Designing a minibinder against a CBS domain-containing protein

A histidine stands out at this site, set in a serine-rich loop that offers backbone hydrogen bonds alongside a partly hydrophobic helical face. The target is a CBS domain-containing protein from Thermodesulfobacteriota, and the binder is a 71-residue minibinder. Every structure and binding effect here is computed, so treat them as plausible estimates rather than measurements.

Target sequence: MADSLKVRQAIKRKFPVIDIDDSLQSAIRLMAEANVSVLAVKVGEEMIGVVTVADIMHGLANDYDLDNTRISTFMTKCDFHTASSTKHSCIQLDEDQDVISAIKVMYEAGVNHLLVTGERNEPRGIVSSLELIKLVASGKREELAS

Starting binder: LELVGVIRFTFLGEELILKILQWDSGKYTLLAPDMDGVHQYLNLTKKQLKKAIKEAIADFKIEVRIRKANQ

Predicted structure:
Amino acid sequence: MADSLKVRQAIKRKFPVIDIDDSLQSAIRLMAEANVSVLAVKVGEEMIGVVTVADIMHGLANDYDLDNTRISTFMTKCDFHTASSTKHSCIQLDEDQDVISAIKVMYEAGVNHLLVTGERNEPRGIVSSLELIKLVASGKREELAS
Amino acid sequence: LELVGVIRFTFLGEELILKILQWDSGKYTLLAPDMDGVHQYLNLTKKQLKKAIKEAIADFKIEVRIRKANQ
Repeated sequence: MADSLKVRQAIKRKFPVIDIDDSLQSAIRLMAEANVSVLAVKVGEEMIGVVTVADIMHGLANDYDLDNTRISTFMTKCDFHTASSTKHSCIQLDEDQDVISAIKVMYEAGVNHLLVTGERNEPRGIVSSLELIKLVASGKREELAS
Repeated sequence: LELVGVIRFTFLGEELILKILQWDSGKYTLLAPDMDGVHQYLNLTKKQLKKAIKEAIADFKIEVRIRKANQ
């Protein structure tokens, strides 16, 4: 059973971050350079949301000016706070959850990225569907070990 | 983790589809897609789930009214 595979194992050691005031062109460059499909968005030192490759595709398909359009136009605001709210605008799971459960949540929510949290809802990173699948692929060999 | 329920609610020509997931612990997650994206309610007891469903429907109604008023 895949209970030994945990979501934290799919997190890149540092997830890429972009400023809310940066352009869509800057987001494209960073995604390409970091080889990622999602970026965390910050205001000052505070993480407030995400921008995805789907958001970029939306901008490109609708002829937005990449240099003059801010990522705030397309970003998804997320609640990275640990305030008393149980409602979250971004799909998240605890870092110790099993990968299959993460996949099920993402499938039912219709999203291709997941916010990963630690103790006290502290953000640990963002994982994509591809990173989860890579983890599943790498873990298959070990199930044959006695 | 198991999908244990789906609720369809219609208001002013707009549809809300709520999905209820249950963890092995017995706790629930409610997925509430709306006009701004998909919202998630975490770590709910059964009592909290009922409250979250009411809240999600109430929030949906408010958002639909705001959108229609801006058209």

That histidine is the target's His88, and its backbone pairs with Gln40 on the binder's fourth strand. Binder residues Leu1, Leu3, Lys19, Leu21, Trp23 and Leu31 meet the target's helical face between Ser101 and Ala109. Each design is made from, and compared with, the best one so far, which I'll call the parent.

1. For His39→Phe with Asp59→Glu, the computed verdict is inconsequential. On the binder's fourth strand, Phe39 lies against the target's Lys87 and Ser89 just as histidine does. In the binder's helix, the longer Glu59 preserves the salt bridge to Lys87. A ring replaces a ring and an acid replaces an acid, which probably explains the tie. The parent stays.

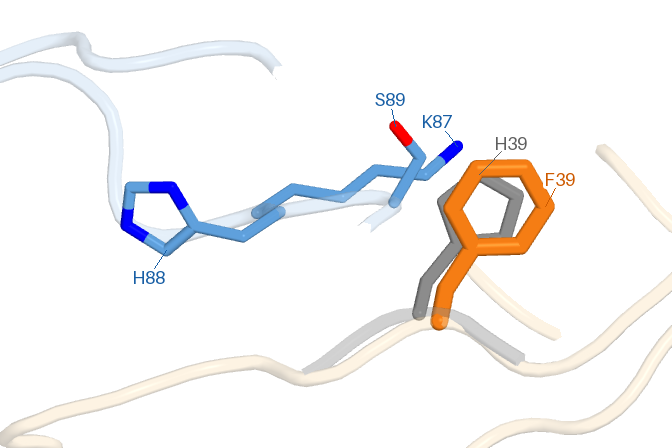
His39→Phe beside target Lys87, His88 and Ser89, with the old side chain in gray, the new one in orange and target residues in blue. Only one of the repeated predictions is pictured each time, with dashes for its possible hydrogen bonds; the text goes by what most predictions agree on, which may be fewer bonds.

2. What Val6→Thr plus Leu42→Trp does, basically, is reduce predicted binding. In the parent, the loop residue Leu42 makes a backbone hydrogen bond with target Thr86 and rests against His88 and Gln92, while Val6, on the first strand, has no lasting target contact. The variant cannot be placed reliably, so there are no new contacts to interpret. Either the added polarity or the added bulk could be responsible, and neither mutation is kept.

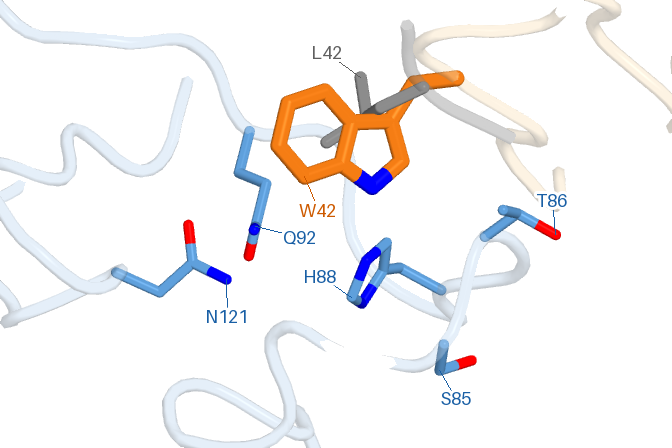
Leu42→Trp with target Ser85, Thr86, His88, Gln92 and Asn121.

3. The predicted affinity of Leu1→Phe, set against the parent, comes out far behind. The binder's N-terminal leucine sits on target Ser101 and Lys104, and its backbone hydrogen-bonds to that lysine. With phenylalanine, no convincing bound arrangement emerges. Both side chains are hydrophobic, so my inference is that shape matters, and a broad, flat ring suits this spot less well than a branched chain.

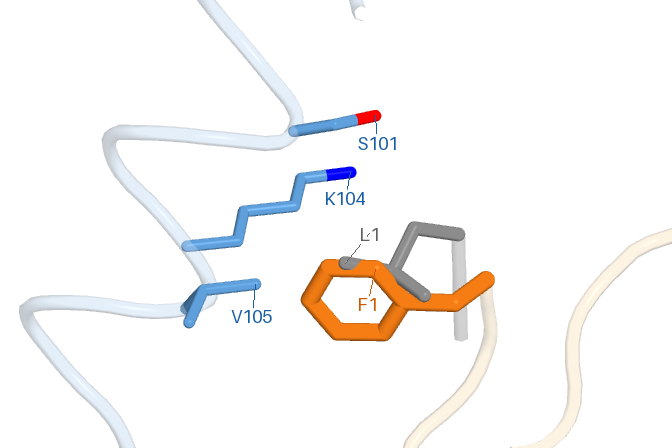
Leu1→Phe next to target Ser101, Lys104 and Val105.

4. Applied to this binder, Leu3→Gln with Leu31→Phe is predicted to be neutral. Gln3, on the first strand, still leans on target Glu108. Phe31, on the third, keeps leucine's contacts with target Glu108 and Ala109 and extends to Ile91 and Val105. Elsewhere, binder His39 and Leu42 gain hydrogen bonds to target Ser89 and Ser84, and Tyr41 reaches target Thr86, but Lys19 loses its bond to the Glu108 backbone. Extra contacts need not add up to a better design, and the parent is unchanged.

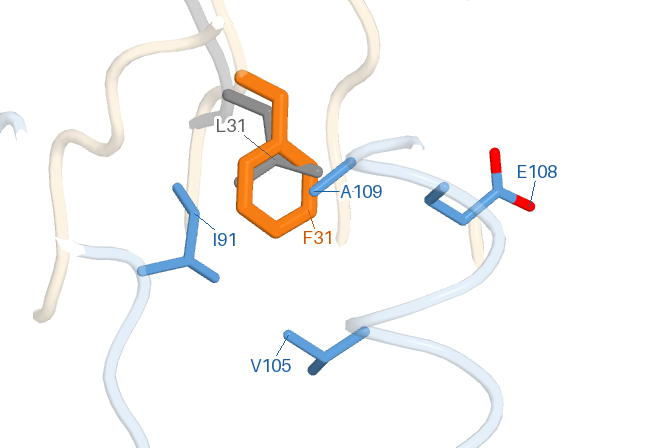
Leu31→Phe facing target Ile91, Val105, Glu108 and Ala109.

5. For Leu42→Trp with Asp59→Glu, the modelled verdict is beneficial. Trp42 retains the contacts with target His88 and Gln92, also covers Ser84, and shifts its backbone hydrogen bonding from Thr86 to Ser84. Glu59 still pairs with target Lys87, while binder Tyr41 and Leu44 pick up target Thr86 and Ser85, respectively. The broad indole plausibly seats this stretch better against the target loop, although the two mutations are not separated here. It also suggests that design 2 suffers from Val6→Thr or from that particular pairing. This becomes the parent.

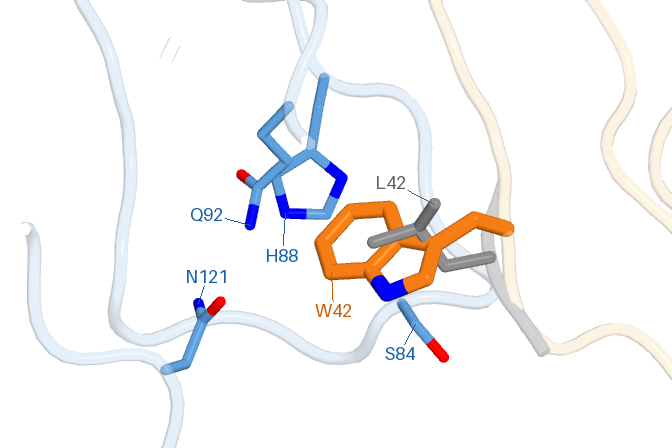
Leu42→Trp among target Ser84, His88, Gln92 and Asn121.

6. What Tyr41→Met does is sharply reduce expected binding. Tyr41, on the binder's fourth strand, lies along target Thr86 and Lys87, and the methionine variant has no dependable position on the target. Methionine is similarly greasy but lacks the rigid ring and the hydroxyl, so hydrophobicity alone appears insufficient here. Tyrosine stays.

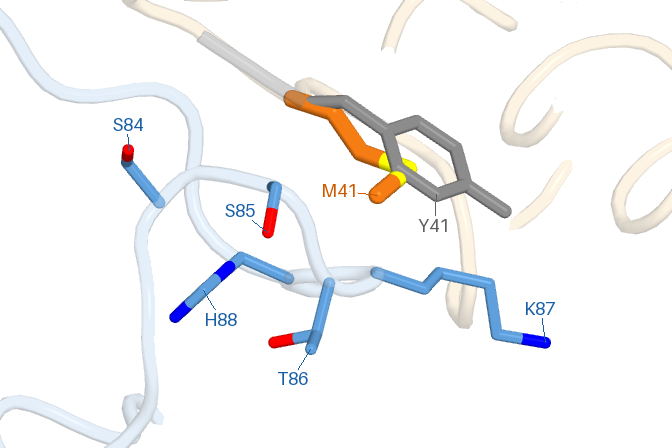
Tyr41→Met overlaid on the parent's pose, beside the target stretch from Ser84 to His88.

7. Set against the parent, the computed affinity of Trp42→Gln comes out behind. Gln42 hydrogen-bonds to the backbone of target Gln92, and its own backbone returns to Thr86, but the packing against Ser84, His88 and Gln92 is gone. Binder Tyr41 and Leu44 also let go of target Thr86 and Ser85. A new salt bridge from binder Glu55 to target Lys87 does not make up the difference, which supports a role for tryptophan's large surface.

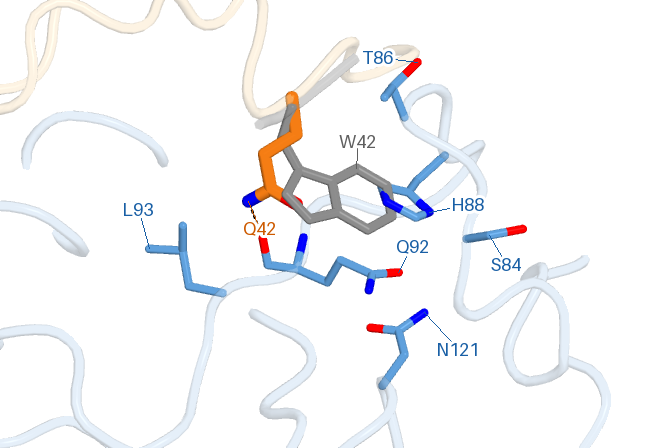
Trp42→Gln near target Ser84, Thr86, His88 and Gln92.

8. Applied together, Pro33→Phe and His39→Phe are predicted to benefit binding. Pro33, on the third strand, has no consistent target contact, whereas Phe33 reaches target Ala109. Phe39 gives up the hydrogen bond that histidine makes to target Ser89 in this parent, but adds His88 to its packing against Lys87 and Ser89. Binder Leu21 slips off target Val105. More buried nonpolar surface is a reasonable explanation, though I can't assign the gain to either ring alone. Both mutations go into the new parent.

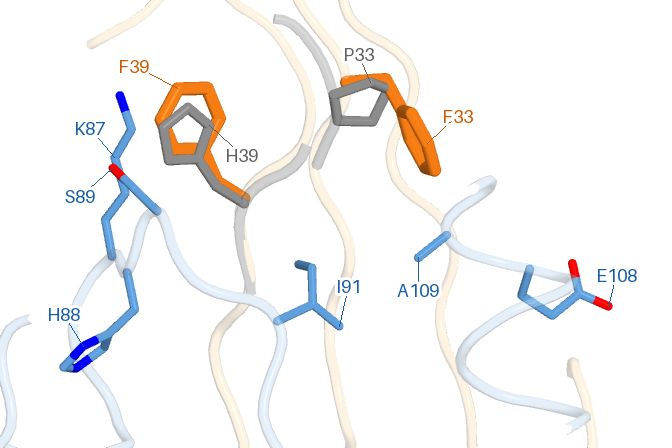
His39→Phe and Pro33→Phe with target Lys87, His88, Ser89, Ile91, Glu108 and Ala109.

9. For Leu31→Glu with Leu44→Val, the predicted verdict is strongly detrimental. The parent's Leu31 touches target Glu108 and Ala109, and its loop residue Leu44 touches target Ser85. The variant yields no trustworthy complex. Putting a carboxylate beside Glu108 is likely to cause repulsion, but the shorter side chain at binder position 44 may contribute too.

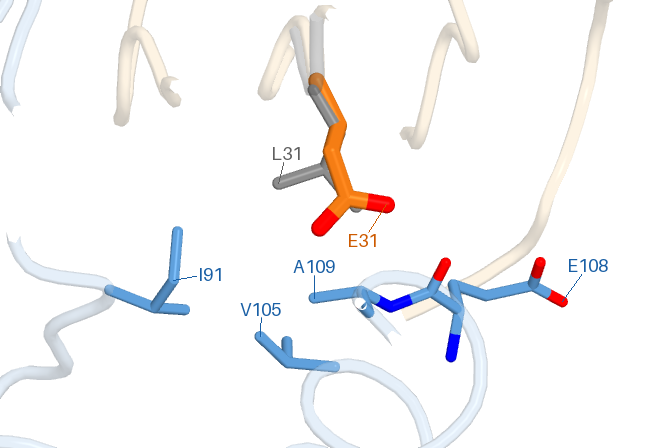
Leu31→Glu superimposed on the parent's pose, near target Ile91, Val105, Glu108 and Ala109.

10. Basically, Val38→Tyr plus Tyr41→Arg cuts modelled binding severely. Both are on the fourth strand, where Val38 fits against target Ile91 and Ala109 and Tyr41 against Thr86 and Lys87. No clear binding mode survives. Tyrosine may be too large for the valine's space, and arginine brings a positive charge near the target's lysine, so either could do the damage.

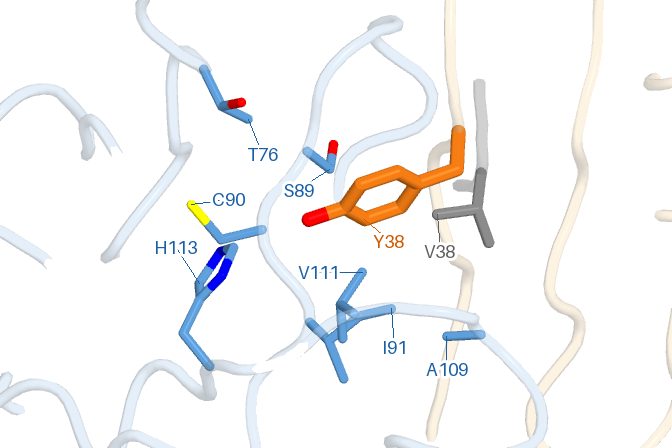
Val38→Tyr amid target Ser89, Cys90, Ile91, Ala109 and Val111.

11. The expected affinity of Leu21→Arg with Phe33→Ile falls far behind the parent's. Leu21, on the second strand, rests on target Glu108, and Phe33 on target Ala109. You might expect arginine to pair with that glutamate, but the variant's placement is too uncertain to show any such bridge. Partly burying a charge could be costly, as could losing the ring at binder position 33.

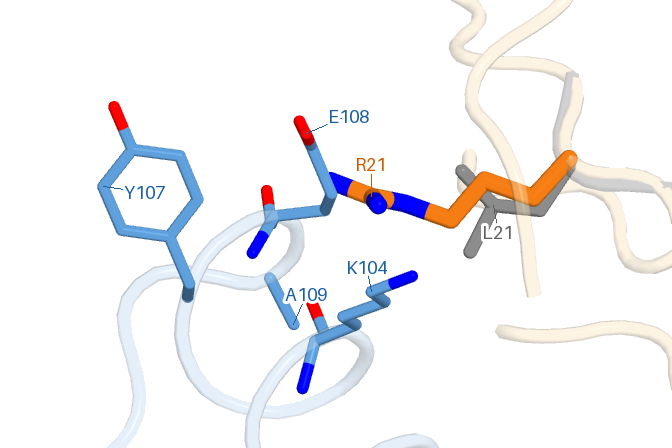
Leu21→Arg laid onto the parent's pose, with target Lys104, Tyr107, Glu108 and Ala109.

12. In this binder, Tyr41→Met with Leu44→Asp is predicted to be very harmful to binding. The two original residues cover target Ser85, Thr86 and Lys87, and without them the binder finds no well-defined seat. The methionine is already damaging alone in design 6, so this says little about aspartate beyond its failure to compensate.

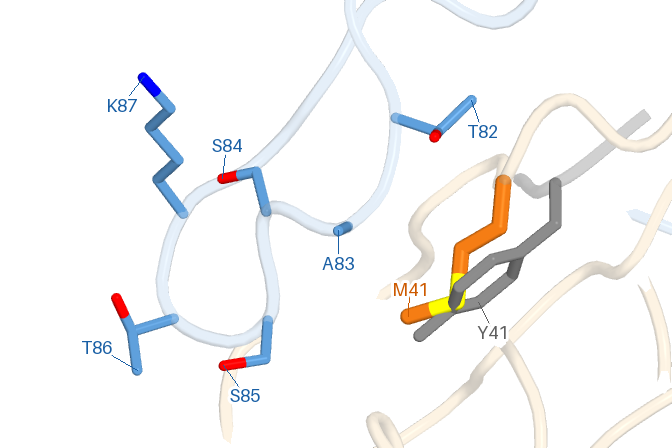
Tyr41→Met alongside the target segment from Thr82 to Lys87.

13. For Ser25→Asn, the computed verdict is beneficial. This position lies in a binder loop, and neither serine nor asparagine makes a persistent contact with the target, so the contacts don't explain the gain. An effect on the loop's own conformation is possible, but that is a guess. Asn25 is carried forward in the new parent.

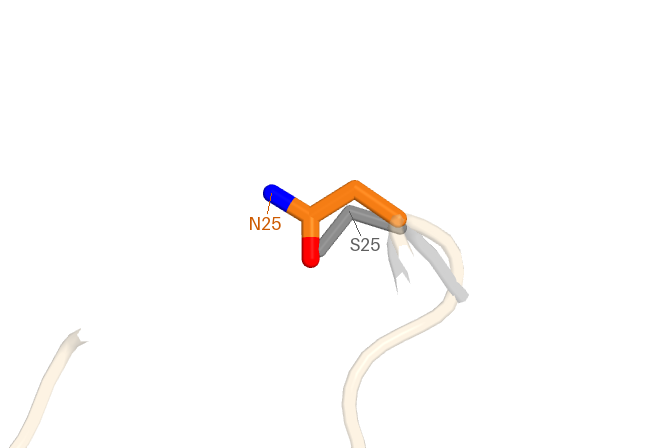
Ser25→Asn, with no target residue near enough to be drawn.

14. What Leu1→Thr plus Tyr41→His does is greatly weaken predicted binding. Thr1 keeps the contact with target Ser101 and the backbone hydrogen bond to Lys104, but no longer packs against that lysine. His41 leaves target Thr86 and Lys87 and only grazes Ala83, Ser84 and Ser85. Binder Val38 also loses target Ala109, and Trp42 loses a backbone hydrogen bond to target Ser84. Both smaller, more polar replacements give up packing, so they may share the blame.

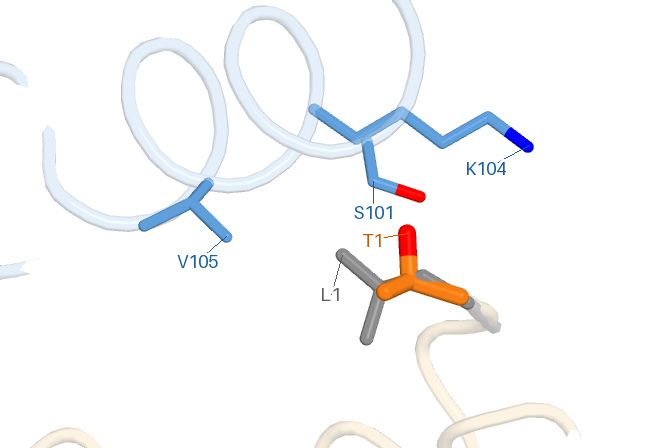
Leu1→Thr beside target Ser101, Lys104 and Val105.

15. The modelled affinity of Phe39→Leu with Gln48→Arg comes out far below the parent's. Leu39 still meets target Lys87 and Ser89 but misses His88. In the binder's helix, Gln48 only brushes target Ser85, and arginine holds no stable contact. Meanwhile, binder Tyr41 loses target Thr86, and Trp42 loses its backbone bonding to target Ser84. The ring at position 39 may help align its neighbours, though an effect of the arginine can't be excluded.

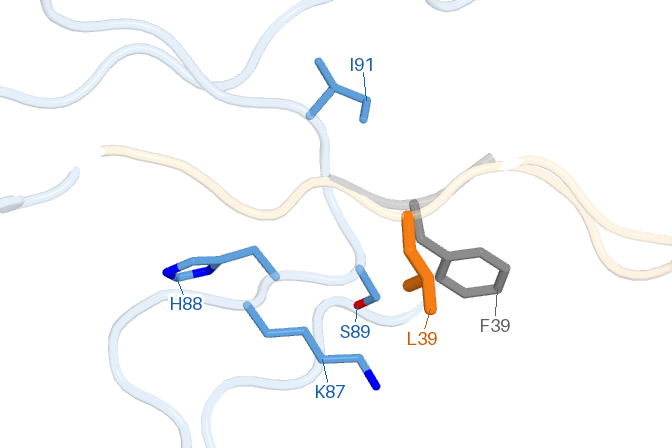
Phe39→Leu against target Lys87, His88, Ser89 and Ile91.

16. Applied to the parent, Phe11→Tyr with Trp42→Pro is predicted to be detrimental. Position 11, on the first strand, has no regular target contact either way. Pro42 retains only target His88, losing Gln92 and all interactions with Ser84, and binder Phe39 comes off His88. Proline has neither a backbone NH nor a broad surface, which makes it the likelier cause, although it is not tested alone.

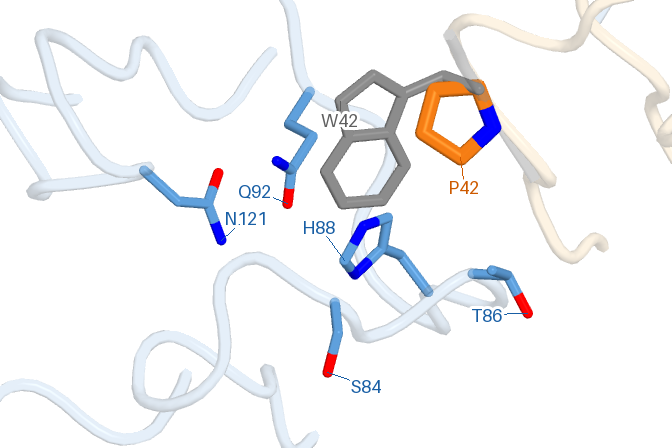
Trp42→Pro with target Ser84, Thr86, His88 and Gln92.

17. For Phe39→Glu, the predicted verdict is heavily detrimental. The parent's ring spans target Lys87, His88 and Ser89, whereas the glutamate variant settles into no credible complex. A nearby lysine is apparently not reason enough to install an acid. Since histidine and phenylalanine both serve here, and the leucine design fares badly, I read this position as preferring a flat ring.

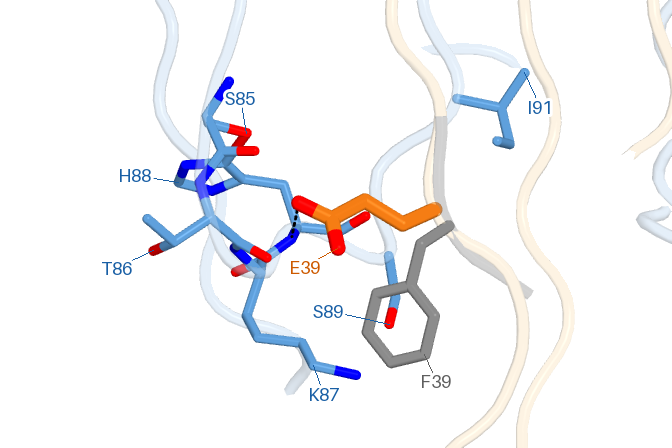
Phe39→Glu near target Thr86, Lys87, His88, Ser89 and Ile91.

18. What Trp23→His does, basically, is reduce computed binding by a wide margin. From the second strand, Trp23 stretches across target Leu93, Gln97, Ser101 and Val105. With histidine, the binder's position is unresolved. The smaller, more polar ring probably cannot cover this partly hydrophobic patch, so being aromatic does not seem to be enough.

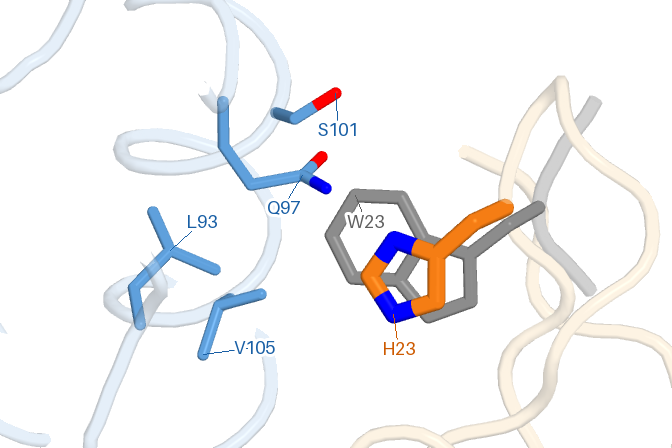
Trp23→His facing target Leu93, Gln97, Ser101 and Val105.

19. The predicted affinity of Tyr41→Lys, set against the parent, comes out far behind. Lys41 loses tyrosine's hold on target Thr86 and Lys87 and finds no steady replacement. Binder Val38 comes away from target Ala109, and Phe39 from target His88 and Ser89, although binder Asp34 gains a salt bridge to target Lys87. Charge repulsion may contribute, but uncharged methionine also does badly, so the loss of tyrosine's large ring is the more general explanation.

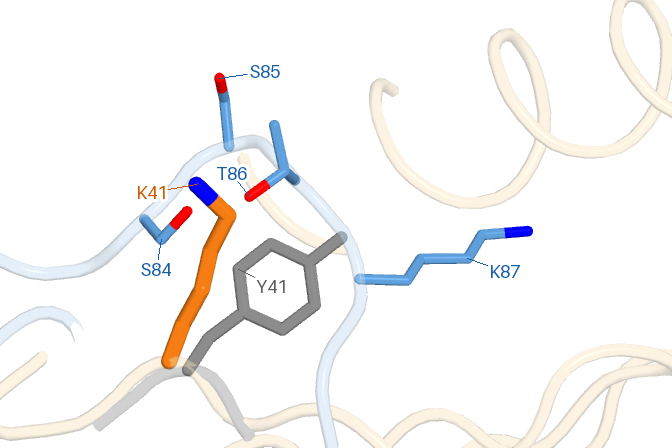
Tyr41→Lys beside target Ser84, Ser85, Thr86 and Lys87.

The best overall is design 13, which carries Ser25→Asn, Pro33→Phe, His39→Phe, Leu42→Trp and Asp59→Glu. It is predicted to bind far better than the starting binder, and its interface is modelled with confidence.

Final binder: LELVGVIRFTFLGEELILKILQWDNGKYTLLAFDMDGVFQYWNLTKKQLKKAIKEAIAEFKIEVRIRKANQ

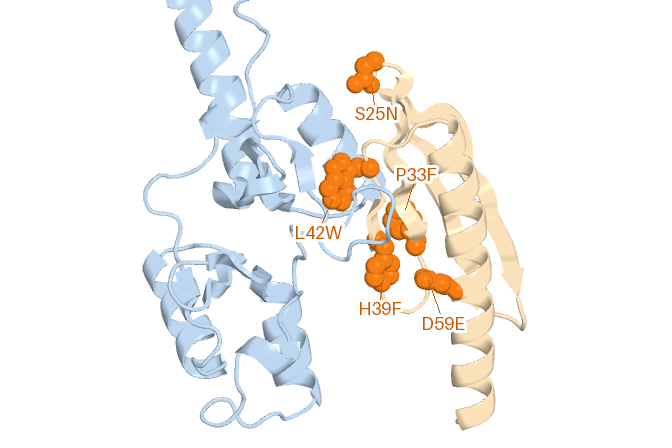
The whole final complex, with the target in pale blue, the binder in pale orange and the side chains that differ from the start as orange spheres.

So what does this target want? Along its Ser84 to Ser89 loop, the predictions favor backbone hydrogen bonds flanked by aromatic side chains. Binder Gln40 pairs with target His88, with a ring at position 39, tyrosine at 41 and tryptophan at 42. Every design that replaces Tyr41 falls far behind. An acid at binder position 59 meets target Lys87, and either aspartate or glutamate makes that bridge.

On the target's helical face, the predictions favor well-fitted nonpolar side chains, most clearly the binder's Leu1 and Trp23. Paired mutations give less direct support for keeping Leu21, Phe33, a compact Val38 and a hydrophobic residue at 31, while Lys19 supplies the salt bridge to target Glu108. Asn25 is favored without any evident contact. The things to avoid are shrinking the large rings, swapping Leu1 for a bulky aromatic, and putting charges at packing positions, even when an opposite charge sits nearby on the target.